The binder covered a mixed surface of helices, strands and loops on a bacterial phosphotyrosine protein phosphatase I domain-containing protein. Aromatic side chains lay there among acidic, basic and neutral polar ones. The structures and outcomes described here were all computed, so however believable an effect on binding looks, it has not been measured.

The target sequence: MKRKFLFVCSQNKWRSPTAEQIFSERTDIDVSSAGTNNDAENPLDTEQVEWADVIVAMERQHRTKIQQRFKTAINGKKIVVLGIPDNYRFMDSDLIRLLKEKMRRHFPN

The starting binder, 65 residues long: QNQYSMSERMLERQLKYYKKSEKELKEEIADPSVSPSMRQQLKLRLKYLQQRIRKTEAKLEAYKQ

Here is the predicted structure of the unmutated complex.
């Protein structure tokens, strides 16, 4: 079974869709992305949290919101915080480099 | 192995949000007040969003078989 990665930021417009796009090229994982805000492009919900094996938050605030809103669903799930600030547009080359660098140790290889 | 690991319900919800975002992106791209640089960014997002819509539709069609 492929490990399931869910990338999360606030609006699901810039950072998490970039992560979803670039890592969707991998054949050893399943990827998706969502946002913690109610007005996000793809708002995070319980089913997405339950689907994920690994939740990848761009910032600590996203992890905090996920833990507060989905306490039961996140039981036992791995949550990674990358520490990537809201400074990047979609597919920005610096963002891509940071995502690849910070995610390297979290993929099954 | 099963490439449709997401539930059909989750895929239907995801498709709904992607189509809403597609409509909003098209409207934003058409807005004359948007800078050329931002318009280029929005067009790039739209291209990849439409690719995700097609992939999601294909997964849902497989559930109906």
């Amino acid at each position: 079974m492929k490990r399931k990665f869910l990338f999360v930021c606030s609006q699901n417009k810039w950072r998490s869709p970039t992560a979803e796009q670039i890592f969707s090229e991998r054949t050893d994982i399943d990827v998706s992305s969502a946002g913690t805000n109610n007005d996000a492009e793809n708002p995070l919900d319980t089913e997405q949290v339950e689907w994920a094996d690994v939740i990848v938050a761009m910032e600590r605030q996203h992890r905090t919101k996920i833990q507060q809103r989905f306490k039961t669903a996140i039981n036992g799930k791995k949550i990674v915080v990358l520490g990537i600030p809201d400074n990047y547009r979609f597919m920005d080359s610096d963002l891509i480099r940071l995502l690849k660098e910070k995610m390297r140790r979290h993929f099954p290889n | 192995q099963n490439q449709y690991s997401m539930s059909e319900r989750m895929l239907e919800r995801q498709l709904k949000y992607y189509k809403k975002s597609e409509k909003e992106l098209k409207e934003e791209i058409a807005d004359p007040s948007v800078s050329p640089s931002m318009r280029q960014q929005l067009k790039l997002r739209l291209k990849y969003l439409q690719q995700r819509i097609r992939k999601t539709e294909a997964k849902l069609e497989a559930y109906k078989q």

The binder's first helix and the loop before it ran along the target's E41 to W51 stretch. Its second helix lay across the target's K13, W14, E20, Q21 and the loop from R89 to M91. Each step made one mutation in the working design, the best binder up to that point, and was judged against it.

Step 1, R45→E in the second helix, was predicted to bind more weakly. The arginine had lain against the target's K13, W14 and F90, hydrogen bonded to the backbone of K13 and formed a salt bridge with the target's E41. With glutamate, the binder could not be placed reliably on the target. A shorter side chain unable to donate that hydrogen bond, and carrying a negative charge near another glutamate, was probably a poor fit. The arginine stayed.

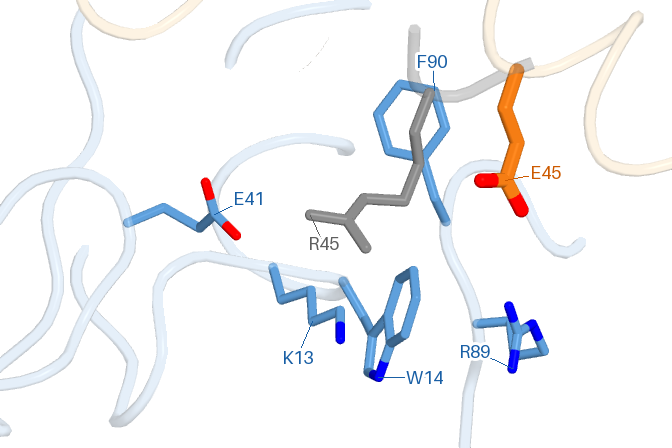
R45→E near the target's K13, W14, E41, R89 and F90, with the old side chain in gray, the new one in orange and target residues in blue. Only one of the repeated predictions is pictured each time, with dashes for its possible hydrogen bonds; the description keeps to bonds found in a majority of the models.

Step 2, M10→L in the first helix, left predicted binding about the same. Methionine had rested on the target's Q48 and W51, and leucine, similarly hydrophobic, touched these and E47 too. Nearby, the binder's R13 traded its salt bridge with the target's E47 for hydrogen bonds to N42, Q48 and the backbone of P43. With no net benefit, methionine was kept.

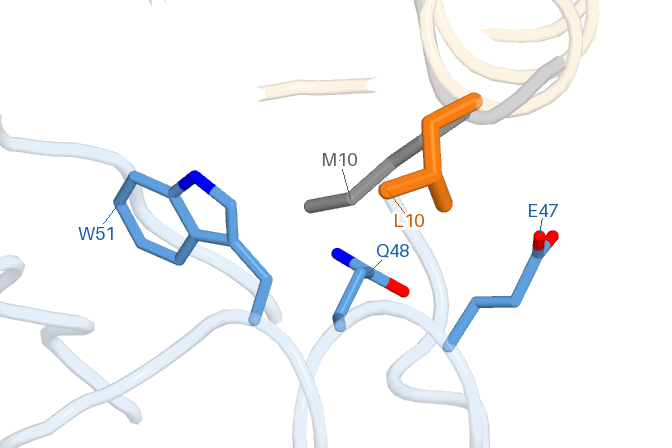
M10→L beside the target's E47, Q48 and W51.

In step 3, Q41→N in the second helix brought a large predicted gain. Glutamine and asparagine both leaned on the target's R89 and hydrogen bonded to the backbone of its F90, so the contacts did not explain the difference. Asparagine offers the same amide on a side chain one carbon shorter, and may have made that bond with less flexibility to give up. The mutation entered the working design.

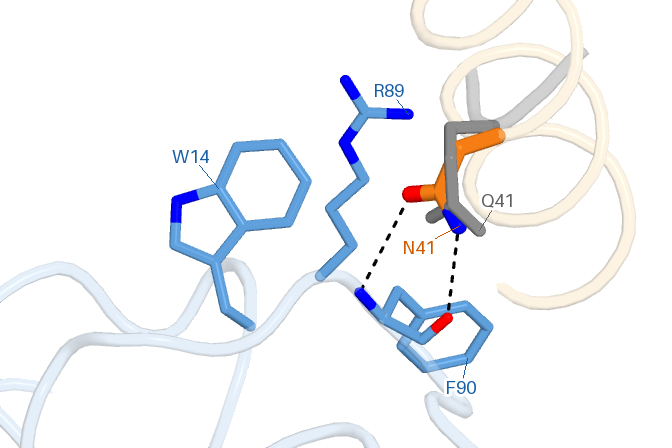
Q41→N with the target's W14, R89 and F90.

L44→R, step 4, was predicted to be harmful. One turn along from the new asparagine, the leucine had covered the target's F90 and M91. Arginine kept only M91, and the binder's Y4 also lost touch with the target's M1. These nonpolar side chains probably suited a compact hydrophobic partner better than a long, charged one, and leucine remained.

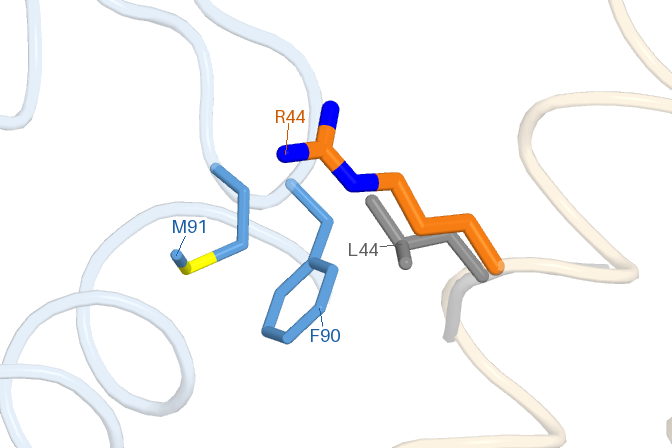
L44→R next to the target's F90 and M91.

Step 5 tried R45→E again, now alongside the binder's N41, and the result was far inferior by the score. Once more no dependable arrangement of the complex emerged to replace the one in which arginine engaged the target's K13, W14, E41 and F90. The improvement a turn away evidently could not make up for the charge reversal, which was dropped.

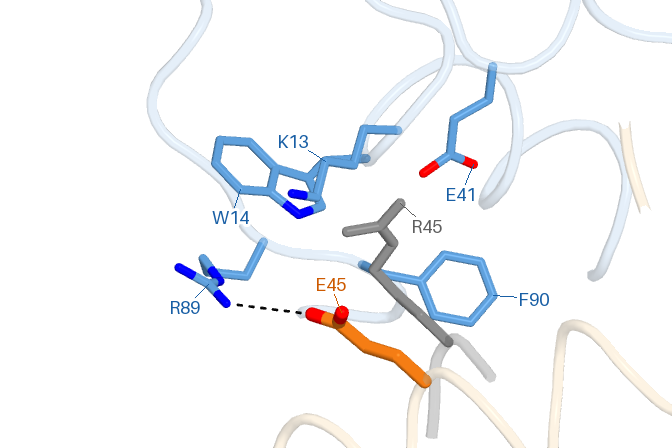
R45→E among the target's K13, W14, E41, R89 and F90.

Step 6, R13→N in the first helix, was predicted to be harmless. The arginine had formed salt bridges with the target's D45 and E47, whereas the short, neutral asparagine only grazed D45. Salt bridges exposed to water often contribute little, because the charges are already well solvated apart, and that may have been true here. The working design did not change.

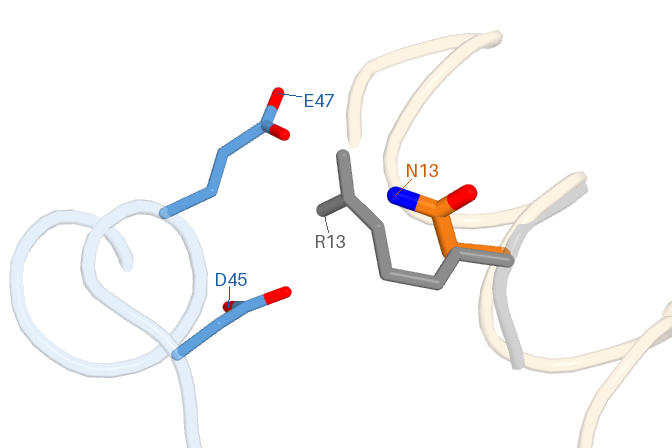
R13→N by the target's D45 and E47.

With M38→E in step 7, the binder was predicted to bind much more weakly. This methionine in the second helix had nestled against the target's W14 and R89. Glutamate left the tryptophan and scarcely reached R89, despite their opposite charges. The binder also lost hydrogen bonds from S37 to the target's R89 and from S21 to the backbone of the target's E41, along with Y4's contact with the target's M1. Nonpolar cover for the tryptophan seemed to matter more than a possible charge pair, and methionine was retained.

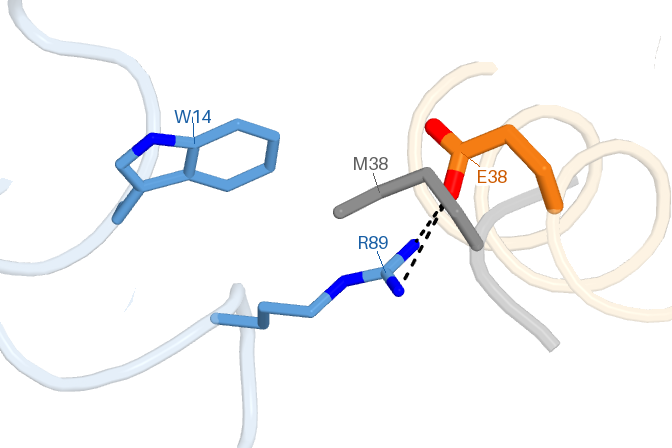
M38→E near the target's W14 and R89.

Step 8, R45→W, produced a large predicted loss. Tryptophan still touched the target's K13, W14 and F90 and added P17, but lacked arginine's backbone hydrogen bond and salt bridge. The whole binder shifted. Its Y17, Y18 and S21 gained contacts with the target's N42, E20 and E41 respectively, while its Y4, M6 and M10 came away from the target's M1, W51 and E47. Bulk apparently could not replace arginine's charged tip, and the mutation was discarded.

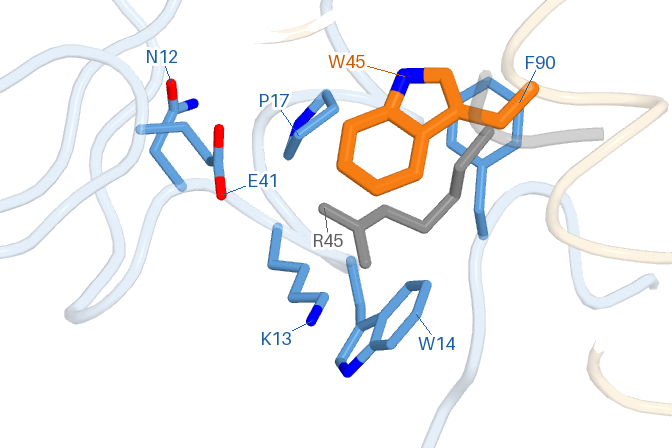
R45→W with the target's N12, K13, W14, P17, E41 and F90.

In step 9, M10→V was predicted to bind worse. In the working design, methionine spanned the target's E47, Q48 and W51, and valine missed Q48. Since leucine had been tolerated, the likely trouble was valine's shorter reach, perhaps compounded by branching close to the backbone, which suits helices less well. Methionine stayed.

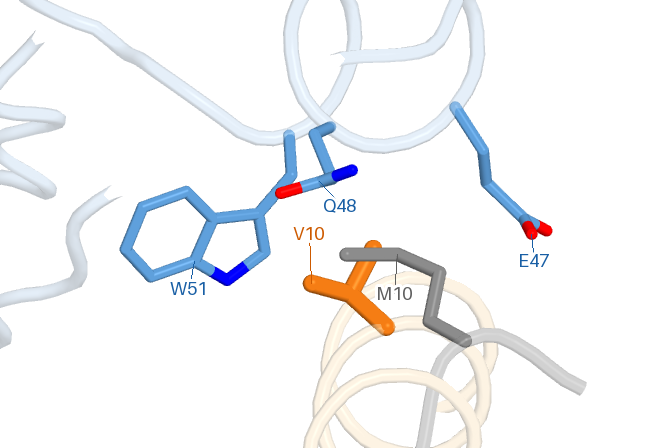
M10→V against the target's E47, Q48 and W51.

R52→N, step 10, made little difference to the score. The arginine, farther along the second helix, had paired with the target's E20 and E41, while asparagine made no lasting contact. Elsewhere, the binder's E28 gained a salt bridge with the target's K13, and the backbone of its S5 a hydrogen bond to the target's W51, but its Y4, Y18 and S21 lost contacts. These changes may have balanced out, and the mutation was not adopted.

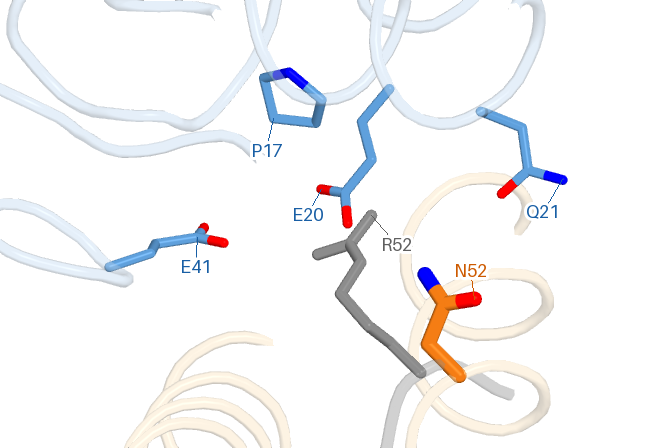
R52→N near the target's P17, E20, Q21 and E41.

Step 11, Y48→V in the second helix, gave neither a predicted gain nor a loss. Valine reached the target's Q21 and F90 just as tyrosine had, suggesting that the aromatic ring was dispensable. The binder's R52 picked up a hydrogen bond to the backbone of the target's P17, while its Y18 left the target's N42. Tyrosine remained in the working design.

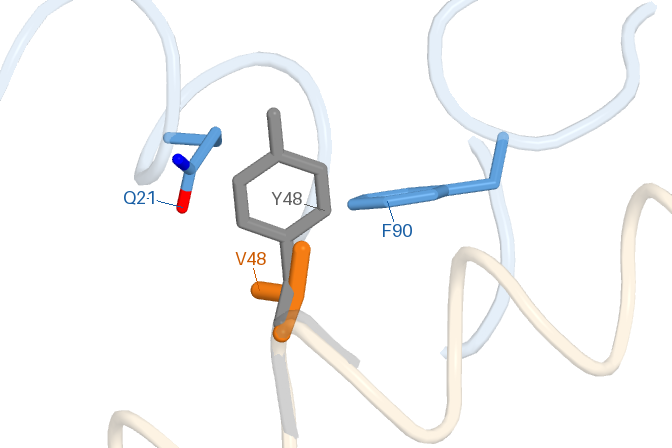
Y48→V beside the target's Q21 and F90.

The mutation in step 12, S37→Y, was inferior by the score. Serine, in the second helix, had hydrogen bonded to the target's R89, which tyrosine merely brushed. Both carry a hydroxyl, but tyrosine holds it much farther from the backbone, probably too far out for the same bond. Serine was kept.

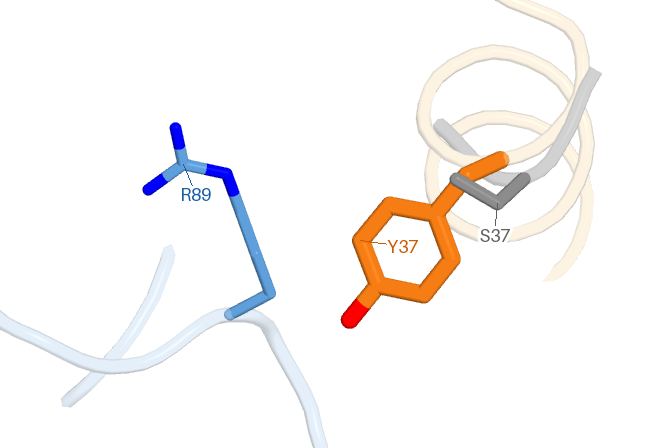
S37→Y next to the target's R89.

After Y17→N in step 13, the binder was predicted to bind more tightly. In the working design, this tyrosine in the first helix had simply rested on the target's P43. Asparagine preserved that contact and added a hydrogen bond to the target's N42. A small amide plausibly matched this polar loop better than a large ring, and it was carried forward.

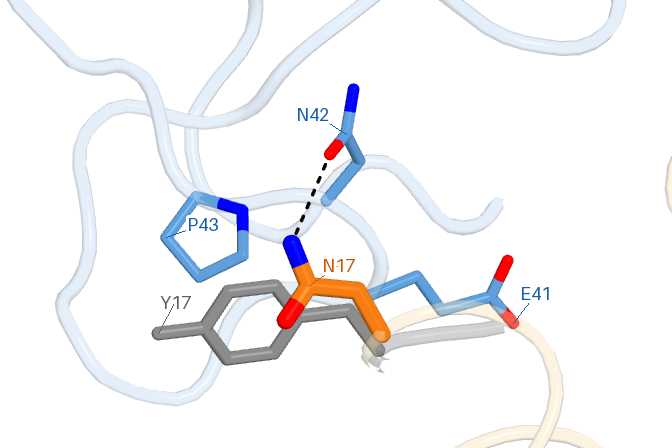
Y17→N with the target's E41, N42 and P43.

Step 14, R45→Y, was predicted to bind far worse. Tyrosine touched the target's K13, W14, P17, E41 and F90, and hydrogen bonded to E41 and the backbone of N12. Yet the salt bridge and the bond to the K13 backbone were gone, and the binder's M38 and R9 no longer lay against the target's W14 and E47 respectively. As with glutamate and tryptophan, arginine's combination of reach, positive charge and hydrogen bonding seemed to be what was missing. Arginine stayed.

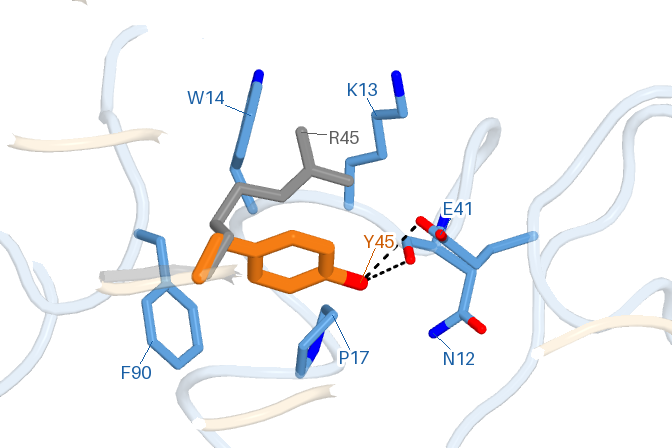
R45→Y among the target's N12, K13, W14, P17, E41 and F90.

In step 15, M6→I in the loop before the first helix led to a predicted loss. Both side chains touched the target's W51, but with isoleucine the binder's R9 no longer rested on the target's E47, nor its N17 on P43. The stiffer, branched side chain may have nudged the helix, though the local contact offered no clear explanation. Methionine was retained.

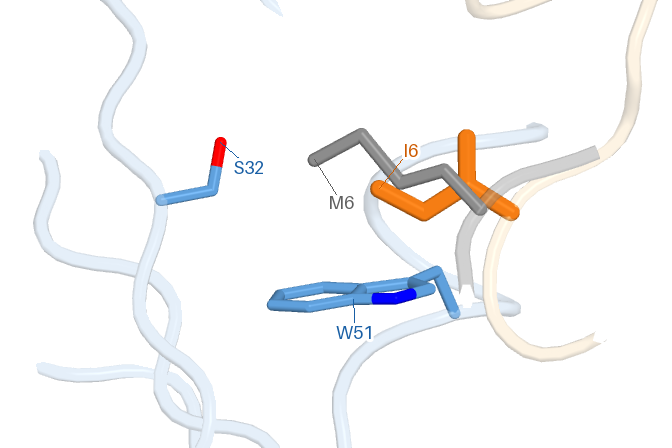
M6→I near the target's S32 and W51.

Step 16, Q14→I in the first helix, was predicted to be helpful. By then the glutamine made only glancing contact with the target's S32 and N42, and isoleucine only skimmed N42. The one new contact was elsewhere, between the binder's L49 and the target's E41. Any benefit was perhaps indirect, through the way the helices settled. Isoleucine joined the working design.

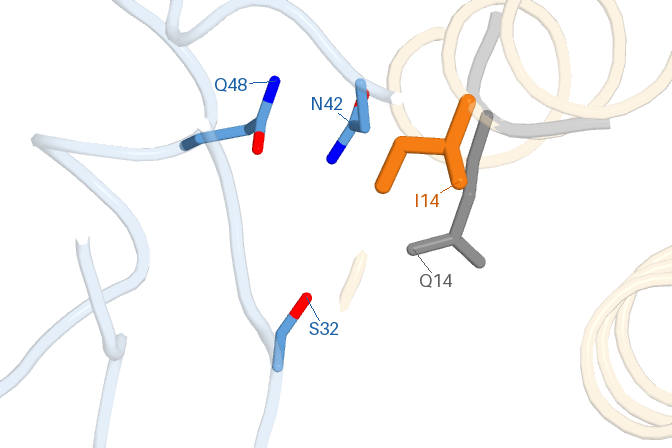
Q14→I with the target's S32, N42 and Q48.

The best design overall carried Q14→I + Y17→N + Q41→N. It was predicted to bind far better than the starting binder, with a confidently modelled interface.

Its sequence: QNQYSMSERMLERILKNYKKSEKELKEEIADPSVSPSMRQNLKLRLKYLQQRIRKTEAKLEAYKQ

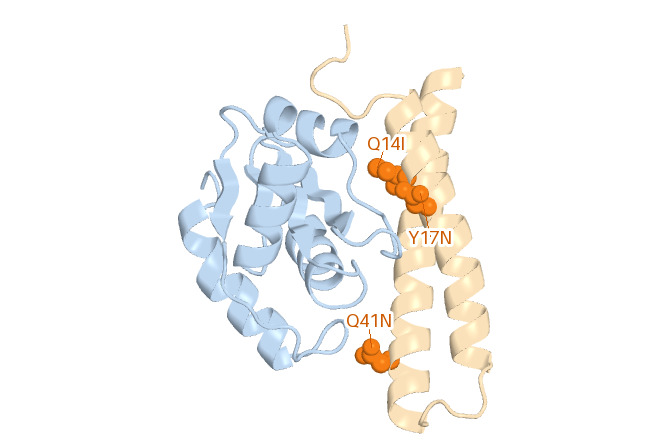
The whole final complex, with the target in pale blue, the binder in pale orange and side chains that differ from the start as orange spheres.

On this target, the predictions favor a second helix fitted closely to K13, W14, E41 and the R89 to M91 loop. Binder position 45 called for arginine, with acidic and aromatic replacements all faring worse. Around it, the preferred residues were nonpolar M38 and L44, covering the target's W14, F90 and M91, and small, polar S37 and N41, hydrogen bonding to the target's R89 and F90 backbone. Charges at binder positions 38 and 44, and a bulky ring at 37, are best avoided.

Toward the binder's N-terminus, the predictions favor methionine at 6 and methionine or leucine at 10 against the target's W51, over isoleucine and valine respectively. They also favor asparagine at 17 to meet the target's N42 and, for less clear reasons, isoleucine at 14. The binder's R13, Y48 and R52 could each be replaced with little predicted effect, so even a salt bridge or a large aromatic contact did not always mark a position that carried the interface.